User: How does a binder grip a surface where acids and bases sit side by side? The target is an Hsp20/alpha crystallin family protein from unclassified Halobacteriales, and the binder is a nanobody.

Target sequence: MTDGGAEAVDVHEYDDEIRVVADVPGTSRDRIDVRCDGRAVAIRADRDGPPFVARVDLPAYVDDGSGELQFNNGVLEVTFDRDTDPANIGFH

Starting nanobody: QVQLVESGGGLVQAGGSLRLSCAASGSITSGLPTGWYRQAPGKQRELVAAIFSSGKESYADSVKGRFTLSRDNAKNTVYLQMNSLKPEDTAVYYCNVFDLDDYWGQGTQVTVSS

Here is the predicted structure of the unmutated complex.
Amino acid sequence: MTDGGAEAVDVHEYDDEIRVVADVPGTSRDRIDVRCDGRAVAIRADRDGPPFVARVDLPAYVDDGSGELQFNNGVLEVTFDRDTDPANIGFH
Amino acid sequence: QVQLVESGGGLVQAGGSLRLSCAASGSITSGLPTGWYRQAPGKQRELVAAIFSSGKESYADSVKGRFTLSRDNAKNTVYLQMNSLKPEDTAVYYCNVFDLDDYWGQGTQVTVSS
């Protein structure tokens, strides 16, 4: 079985959005925390076995308040609106 | 910024109890996920107990039934009550607040002698 708990997170870049996808089998939505600061996403989930912990830098800034989370069949998908206006880019 | 201070570690005989405290500066413990991790020499850091943003508590299988999380909102402090301690619980215990800027304390040593 898997040891350390490090997991692959896929980042998909589109014109208007960035989508973060992770396989997190063996958990439920109420045991998943997602945090975003506009440029990075952190994910923590409790599951059977080692906890899932991941952090990924995004390829572009996003509106961190726009995150929509879906969790189906062990797949977490979080979608953020892409922030392409330099005046609105968060640096913190 | 958040600063975390762990306390309550020490040397205890097997079968004994300890209560760890994590005091946070600022207004951080309400709403943010909080957890306890531990790391023994030569081993990977492992999750011991956590409170998720949903309010759900989770415990590692090795500590279920022996360790209990609690919170004192008036003191902005999270506790880990550790009962029926075993030598394999020997580790440095770290308090963690989950956010993008992971906040960790310096840790408190727990040593359980047989």

Reply: It has to accommodate both charges. The site runs across strands bearing the target's Asp33, Arg35 and Arg44, with small nonpolar residues such as Ala40 and Ala42 nearby, and Asp30, Arg31 and Asp46 in adjoining loops. Nothing here has been made or assayed, so every structure and outcome is a prediction. Numbering is sequential along each chain, not by an antibody scheme.

User: Would the nanobody mutant T34V/F52L/S58E/L100S be worth keeping?

Reply: No, predicted binding declines. In the starting design, Phe52 in CDR2 rests against the target's Arg31, Asp33 and Arg44 through Asp46, Ser58 hydrogen-bonds to target Asp46, and Leu100 in CDR3 covers target Arg35 through Asp37, Ala40 and Val41. The mutant has no reliable placement. Smaller side chains at 52 and 100, or an acid facing Asp46, could each contribute.

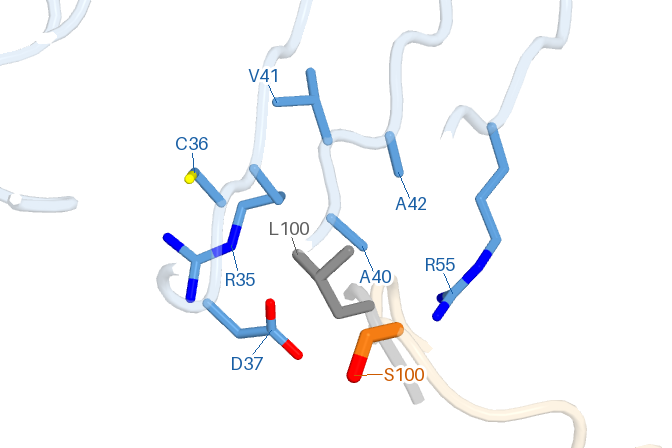
L100S laid onto the earlier pose, with the old side chain gray, the new one orange and target residues including Arg35, Asp37 and Ala40 blue. Each close-up shows one of several predicted models, with close polar atoms joined by dashes; some don't hold up in repeat predictions, and the text doesn't count them.

User: Does K56F enhance affinity, reduce it or leave it alone?

Reply: It is predicted to enhance it greatly, and becomes the best design so far. Lys56 in CDR2 lies against the target's Arg31, one positive group by another. Phe56 keeps that contact and also reaches target Asp46. The ring probably removes repulsion while offering arginine a flat face.

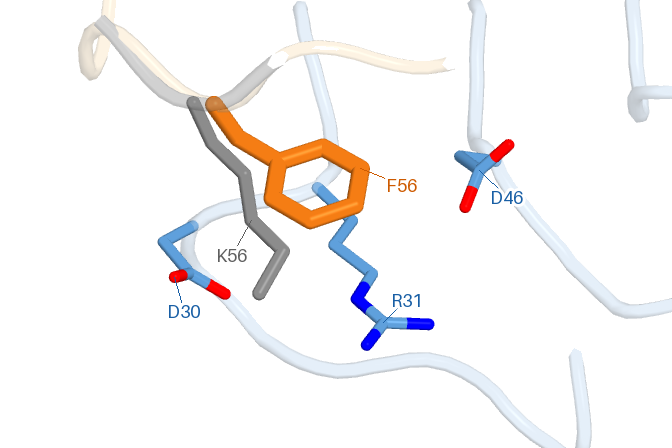
K56F beside target Asp30, Arg31 and Asp46.

User: Which way does affinity move with T29S/F56R/F98L/L100F?

Reply: Sharply downward in the prediction, with no dependable pose. Arg56 would restore a positive charge by the target's Arg31. Leu98 removes the CDR3 ring that spans target Asp33, Arg35 and Ala42 through Arg44. Either may hurt, but the swaps cannot be separated.

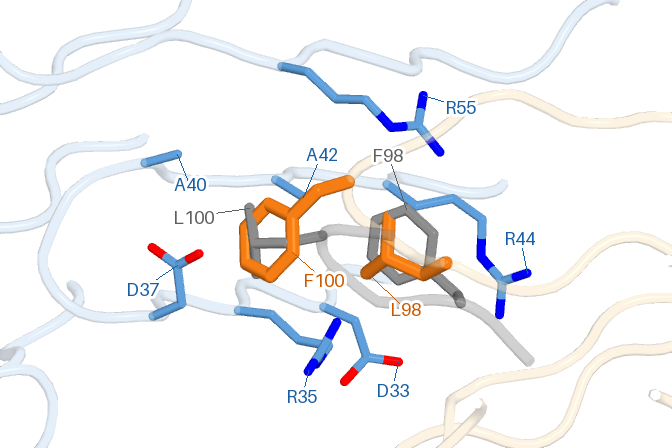
L100F and F98L with target Arg35, Ala40, Ala42 and Arg44.

User: Is binding lost or gained with F52L/S53T/S54Y/L100F?

Reply: Much is predicted to be lost. The binder's Ser53 hydrogen-bonds to target Asp33 through both backbone and side chain, and Ser54 bonds to the backbone of target Asp30. Larger residues might crowd this close approach, although the mutant's placement is too uncertain to show it.

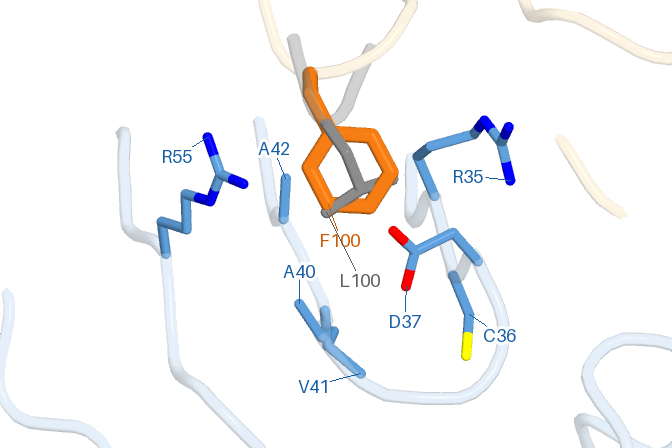
L100F with target Arg35, Asp37, Ala40 and Ala42.

User: What affinity change is expected for I51E/S53L/S54N/S58L?

Reply: A large decrease, without a credible pose. The binder's Ile51 only grazes target Arg44, but its Ser53 and Ser58 hydrogen-bond to target Asp33 and Asp46. Leucine side chains cannot make such bonds, which may leave those acids short of partners.

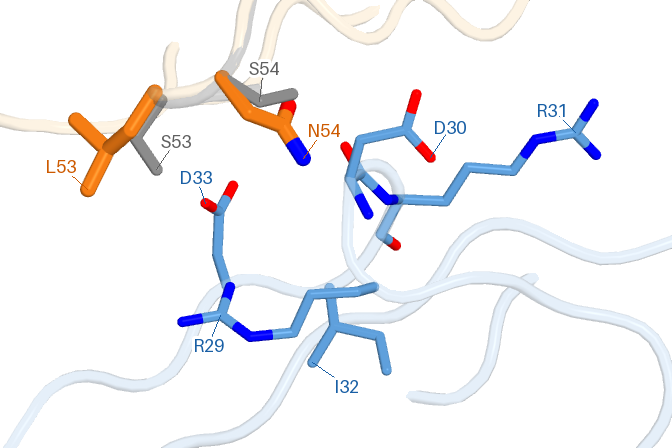
S54N and S53L laid onto the earlier pose, near target Asp30, Arg31 and Asp33.

User: Would P33R be worth adopting?

Reply: Not in this design, where predicted binding falls steeply. Pro33 in CDR1 sits against the target's Asp33. Arginine looks like a natural partner for that acid, yet no convincing complex emerges. Perhaps the long side chain does not fit among its present neighbors.

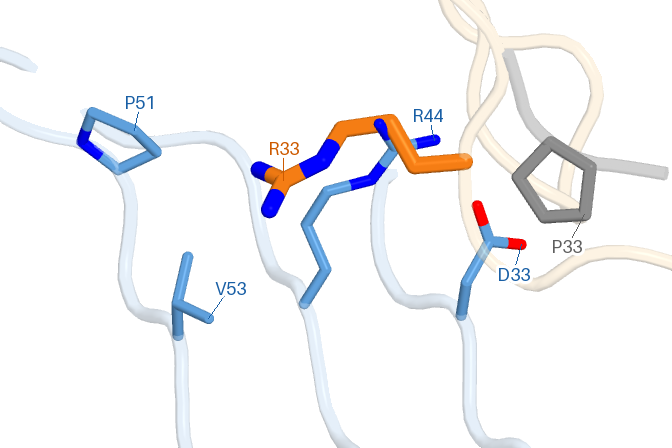
P33R laid onto the earlier pose, near target Asp33 and Arg44.

User: How would you classify F52S/L100F?

Reply: As strongly affinity-reducing in the model, which finds no settled pose. Serine gives up the broad surface that the binder's Phe52 presents to target Arg31 and Asp46, while Phe100 puts a rigid ring where leucine lies over target Ala40 and Ala42. Phe100 recurs in poor mutants, but never alone.

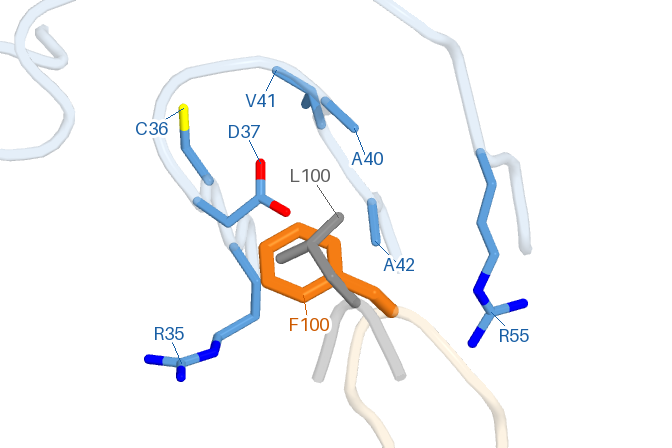
L100F among target Arg35, Cys36, Asp37 and Ala40.

User: Where does affinity go with F52W/F56K/F98W/D99P?

Reply: Far downward, as modelled, and the pose is unresolved. Lys56 undoes the earlier gain. Pro99 removes the charge behind Asp99's salt bridge with target Arg35 and may disturb its backbone bond to target Arg55. Alongside those changes, the two tryptophans cannot be judged.

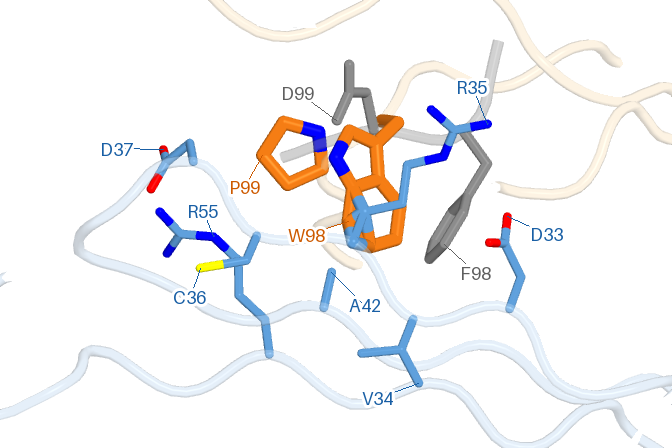
F98W and D99P with target Asp33, Arg35, Ala42 and Arg55.

User: Is binding lost or gained with F98P?

Reply: Predicted binding is largely lost, and no trustworthy pose remains. The binder's Phe98 covers target Ala42 and Ile43 and touches the flanking Arg35 and Arg44. Proline offers far less surface and constrains the backbone, so either lost coverage or a bent CDR3 could be responsible.

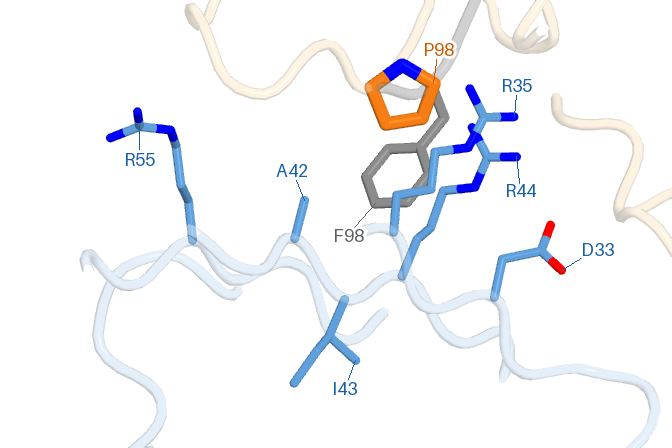
F98P with target Arg35, Ala42, Ile43 and Arg44.

User: What is expected from S54E?

Reply: A large drop in predicted affinity. Ser54's hydrogen bond to the backbone of target Asp30 disappears, and Glu54 finds no lasting contact. The binder's Phe52 also lets go of target Arg44, and Phe56 of target Asp46. A longer, negative side chain is probably repelled by Asp30, loosening the loop.

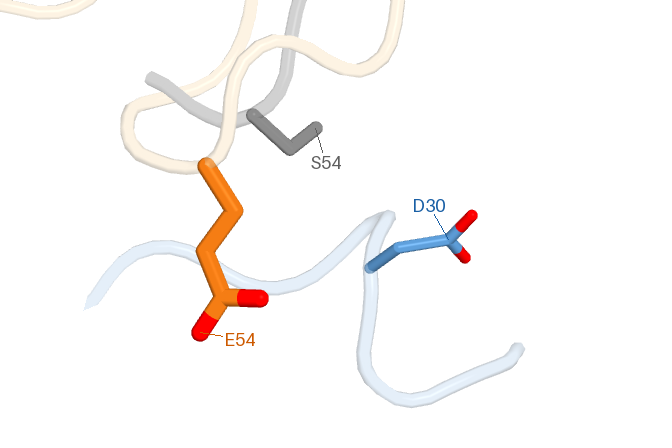
S54E and target Asp30.

User: Would A50D/I51F/F52M/F98Y be worth keeping?

Reply: No, modelled binding declines steeply, with no clear pose. The binder's Ala50 and Ile51 only brush target Arg44, so a new charge and extra bulk there might upset the nanobody's own packing. Both central phenylalanines change too, leaving the cause open.

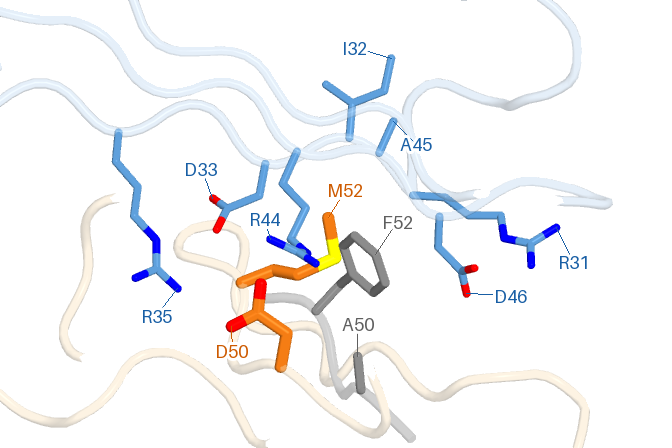
F52M and A50D near target Arg31, Asp33, Arg44 and Asp46.

User: Is F56D/L100Y enhancing, reducing or neutral?

Reply: Strongly reducing, by prediction. Asp56 could pair with the target's Arg31, but it gives up the ring and brings negative charge near target Asp30 and Asp46. Tyr100 is another aromatic in leucine's place. Without a reliable pose, neither can be singled out.

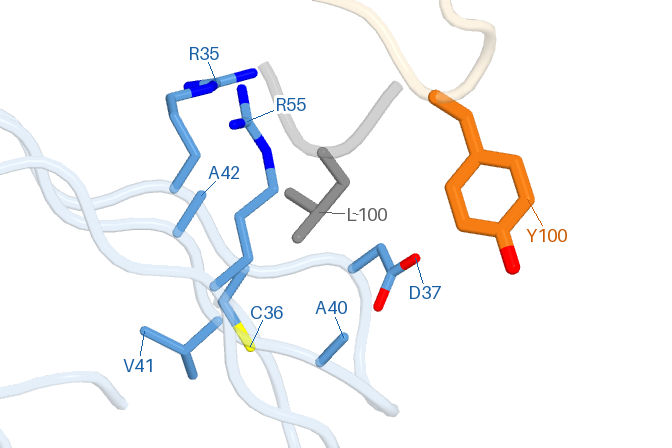
L100Y laid onto the earlier pose, near target Arg35, Asp37 and Ala40.

User: Which direction does affinity take with P33R/F52K/F56Q/S58N?

Reply: Predicted affinity stays about level, so the K56F design remains the best so far. The binder shifts, and its Arg33 forms salt bridges with target Asp33 and Asp46, though close to target Arg44. Lys52 bonds to the backbone of target Asp30 and Ile32, Asn58 to that of Asp30, and framework Tyr37 to target Asp46. Meanwhile Ser53 and Ser54 lose their hydrogen bonds, and Gln56 hardly reaches the target. The gains and losses seem to cancel.

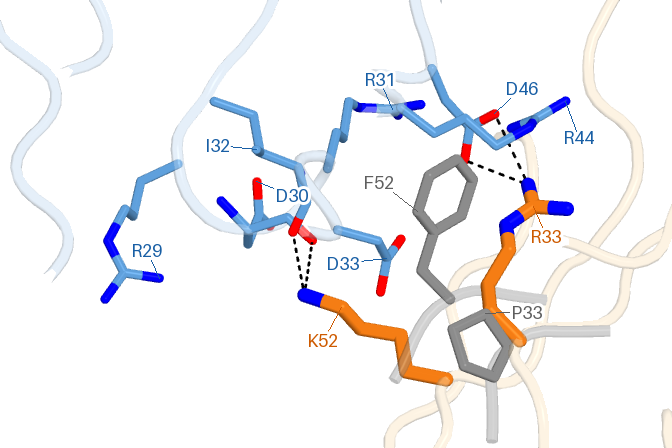
F52K and P33R with target Asp30, Ile32, Asp33, Arg44 and Asp46.

User: Is binding lost or gained with F52E/D99T?

Reply: The prediction is a heavy loss, with no well-defined complex. Glu52 would place an acid near the target's Asp33 and Asp46, and Thr99 cannot keep the salt bridge to target Arg35. Both plausibly worsen the charge match.

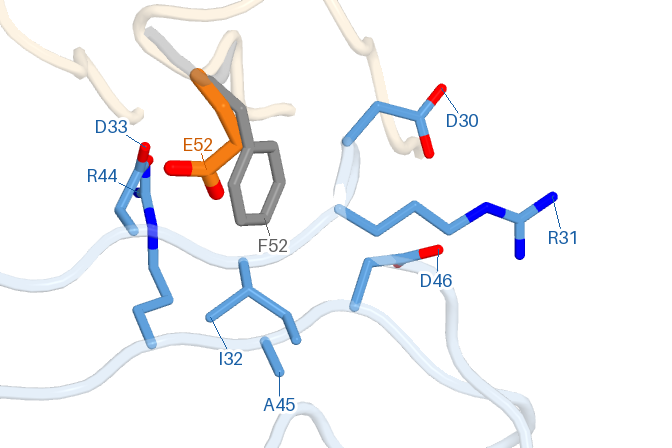
F52E laid onto the earlier pose, near target Arg31, Asp33 and Asp46.

User: What change is expected for L32M/F52Y/F98W/L100M?

Reply: An increase in predicted affinity, making this the best design so far. Tyr52 keeps a ring against the target's Arg31 and adds a hydrogen bond to Asp46. Trp98 extends phenylalanine's coverage to target Val34. Met100 covers the same patch as leucine, without the backbone bond to target Arg55, and Met32 only skims target Arg35.

The pose shifts, so the binder's Gly31 bonds to target Arg35 and its Tyr37 to target Arg44 and Asp46, while Ser58 and Phe56 release Asp46. The credit belongs to the set.

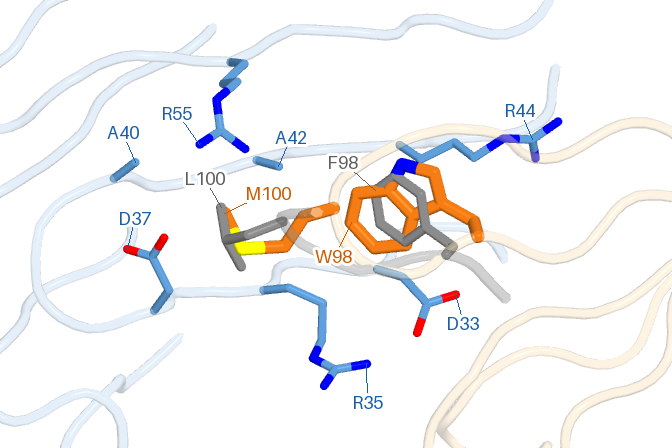
L100M and F98W with target Asp33, Arg35, Ala40, Ala42 and Arg44.

User: Would G31A/S54N/F56I/W98E be worth adopting?

Reply: No, predicted binding declines. Ala31 preserves the backbone bond to target Arg35, but Ile56 and Asn54 make only glancing contacts. Glu98 trades tryptophan's broad coverage for a backbone bond to that same arginine. A few new contacts elsewhere apparently fail to make up for the lost rings.

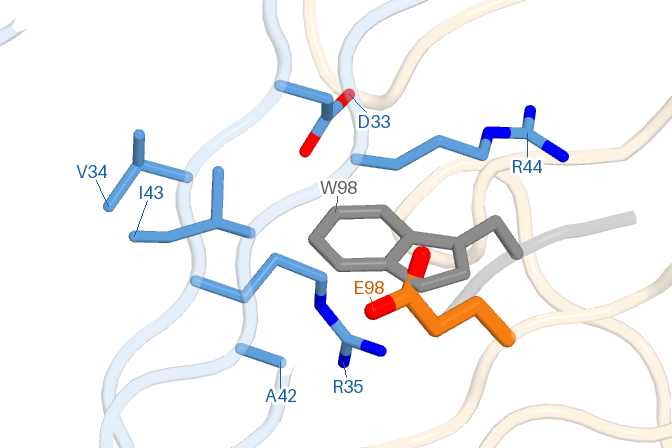
W98E with target Asp33, Arg35, Ala42 and Arg44.

User: How does S53N/S58R/D101T/D102T classify?

Reply: As strongly affinity-reducing in the prediction, with no secure placement. Thr102 gives up the salt bridge that the binder's Asp102 makes with target Arg44. Asn53 may disturb the bonds to target Asp33, and Arg58 adds positive charge near target Arg31. Their shares are unknown.

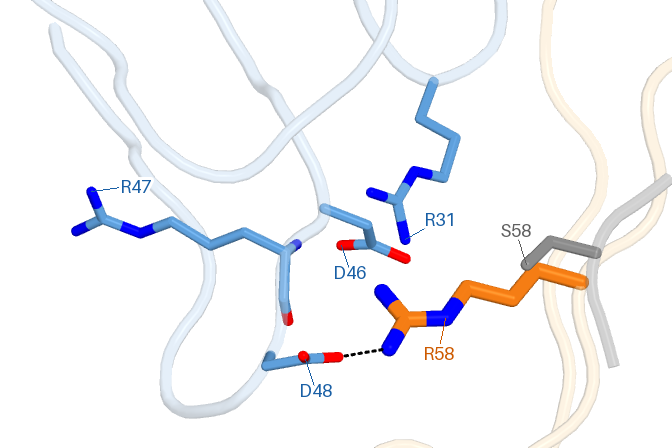
S58R near target Arg31, Asp46, Arg47 and Asp48.

User: Which way does affinity move with T29S/P33R?

Reply: Upward in the prediction, and both swaps are kept. Ser29 makes only faint contact with the target's Arg35. The binder's Arg33 keeps proline's contact with target Asp33, forms a salt bridge with Asp46 and lies against Arg44 despite their like charges. Tyr52 and Ser54 gain contacts, while the binder's Gly31 loses its bond to target Arg35 and Tyr37 its bond to Asp46. Since P33R alone does badly in the earlier design, its value seems to depend on the surrounding swaps.

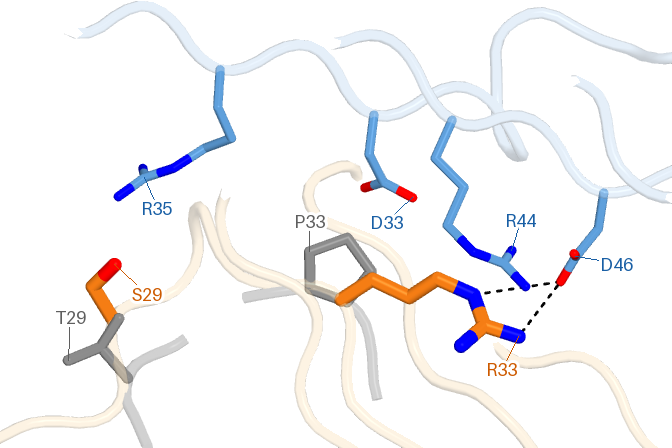
P33R and T29S with target Asp33, Arg35, Arg44 and Asp46.

User: Which design is best overall, and what does this target want?

Reply: The best carries T29S/L32M/P33R/F52Y/K56F/F98W/L100M. It is predicted to bind far better than the start, though its modelled interface is only moderately certain.

Final nanobody: QVQLVESGGGLVQAGGSLRLSCAASGSISSGMRTGWYRQAPGKQRELVAAIYSSGFESYADSVKGRFTLSRDNAKNTVYLQMNSLKPEDTAVYYCNVWDMDDYWGQGTQVTVSS

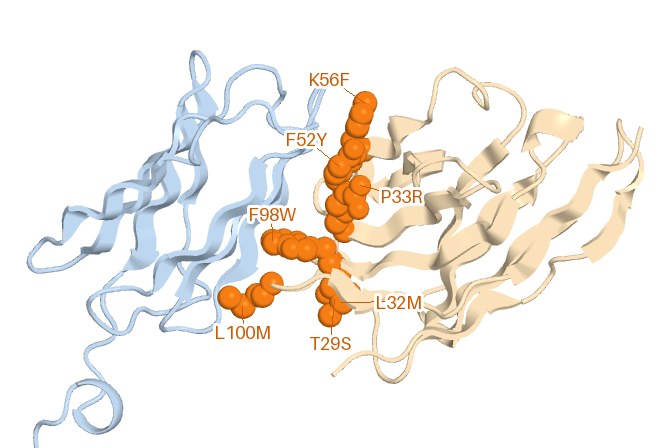
The final complex, with the target pale blue, the binder pale orange and side chains that differ from the start as orange spheres.

The predictions favor aromatic faces against the target's arginines: Phe56 by Arg31, the clearest single gain, Tyr52 by Arg31 with a hydrogen bond to Asp46, and Trp98 between Arg35 and Arg44. They favor small serines at binder positions 53 and 54 for bonding to target Asp33 and Asp30, and leucine or methionine at 100 over target Ala40 and Ala42. Among charged residues, they favor keeping Asp99 opposite target Arg35, and Arg33 opposite target Asp46 only with suitable neighbors.

They disfavor glutamate at binder position 54, proline at 98 and lysine at 56. On weaker evidence from combined swaps, they also argue against acids at 52 or 56, aromatics at 100 and replacing Ser53.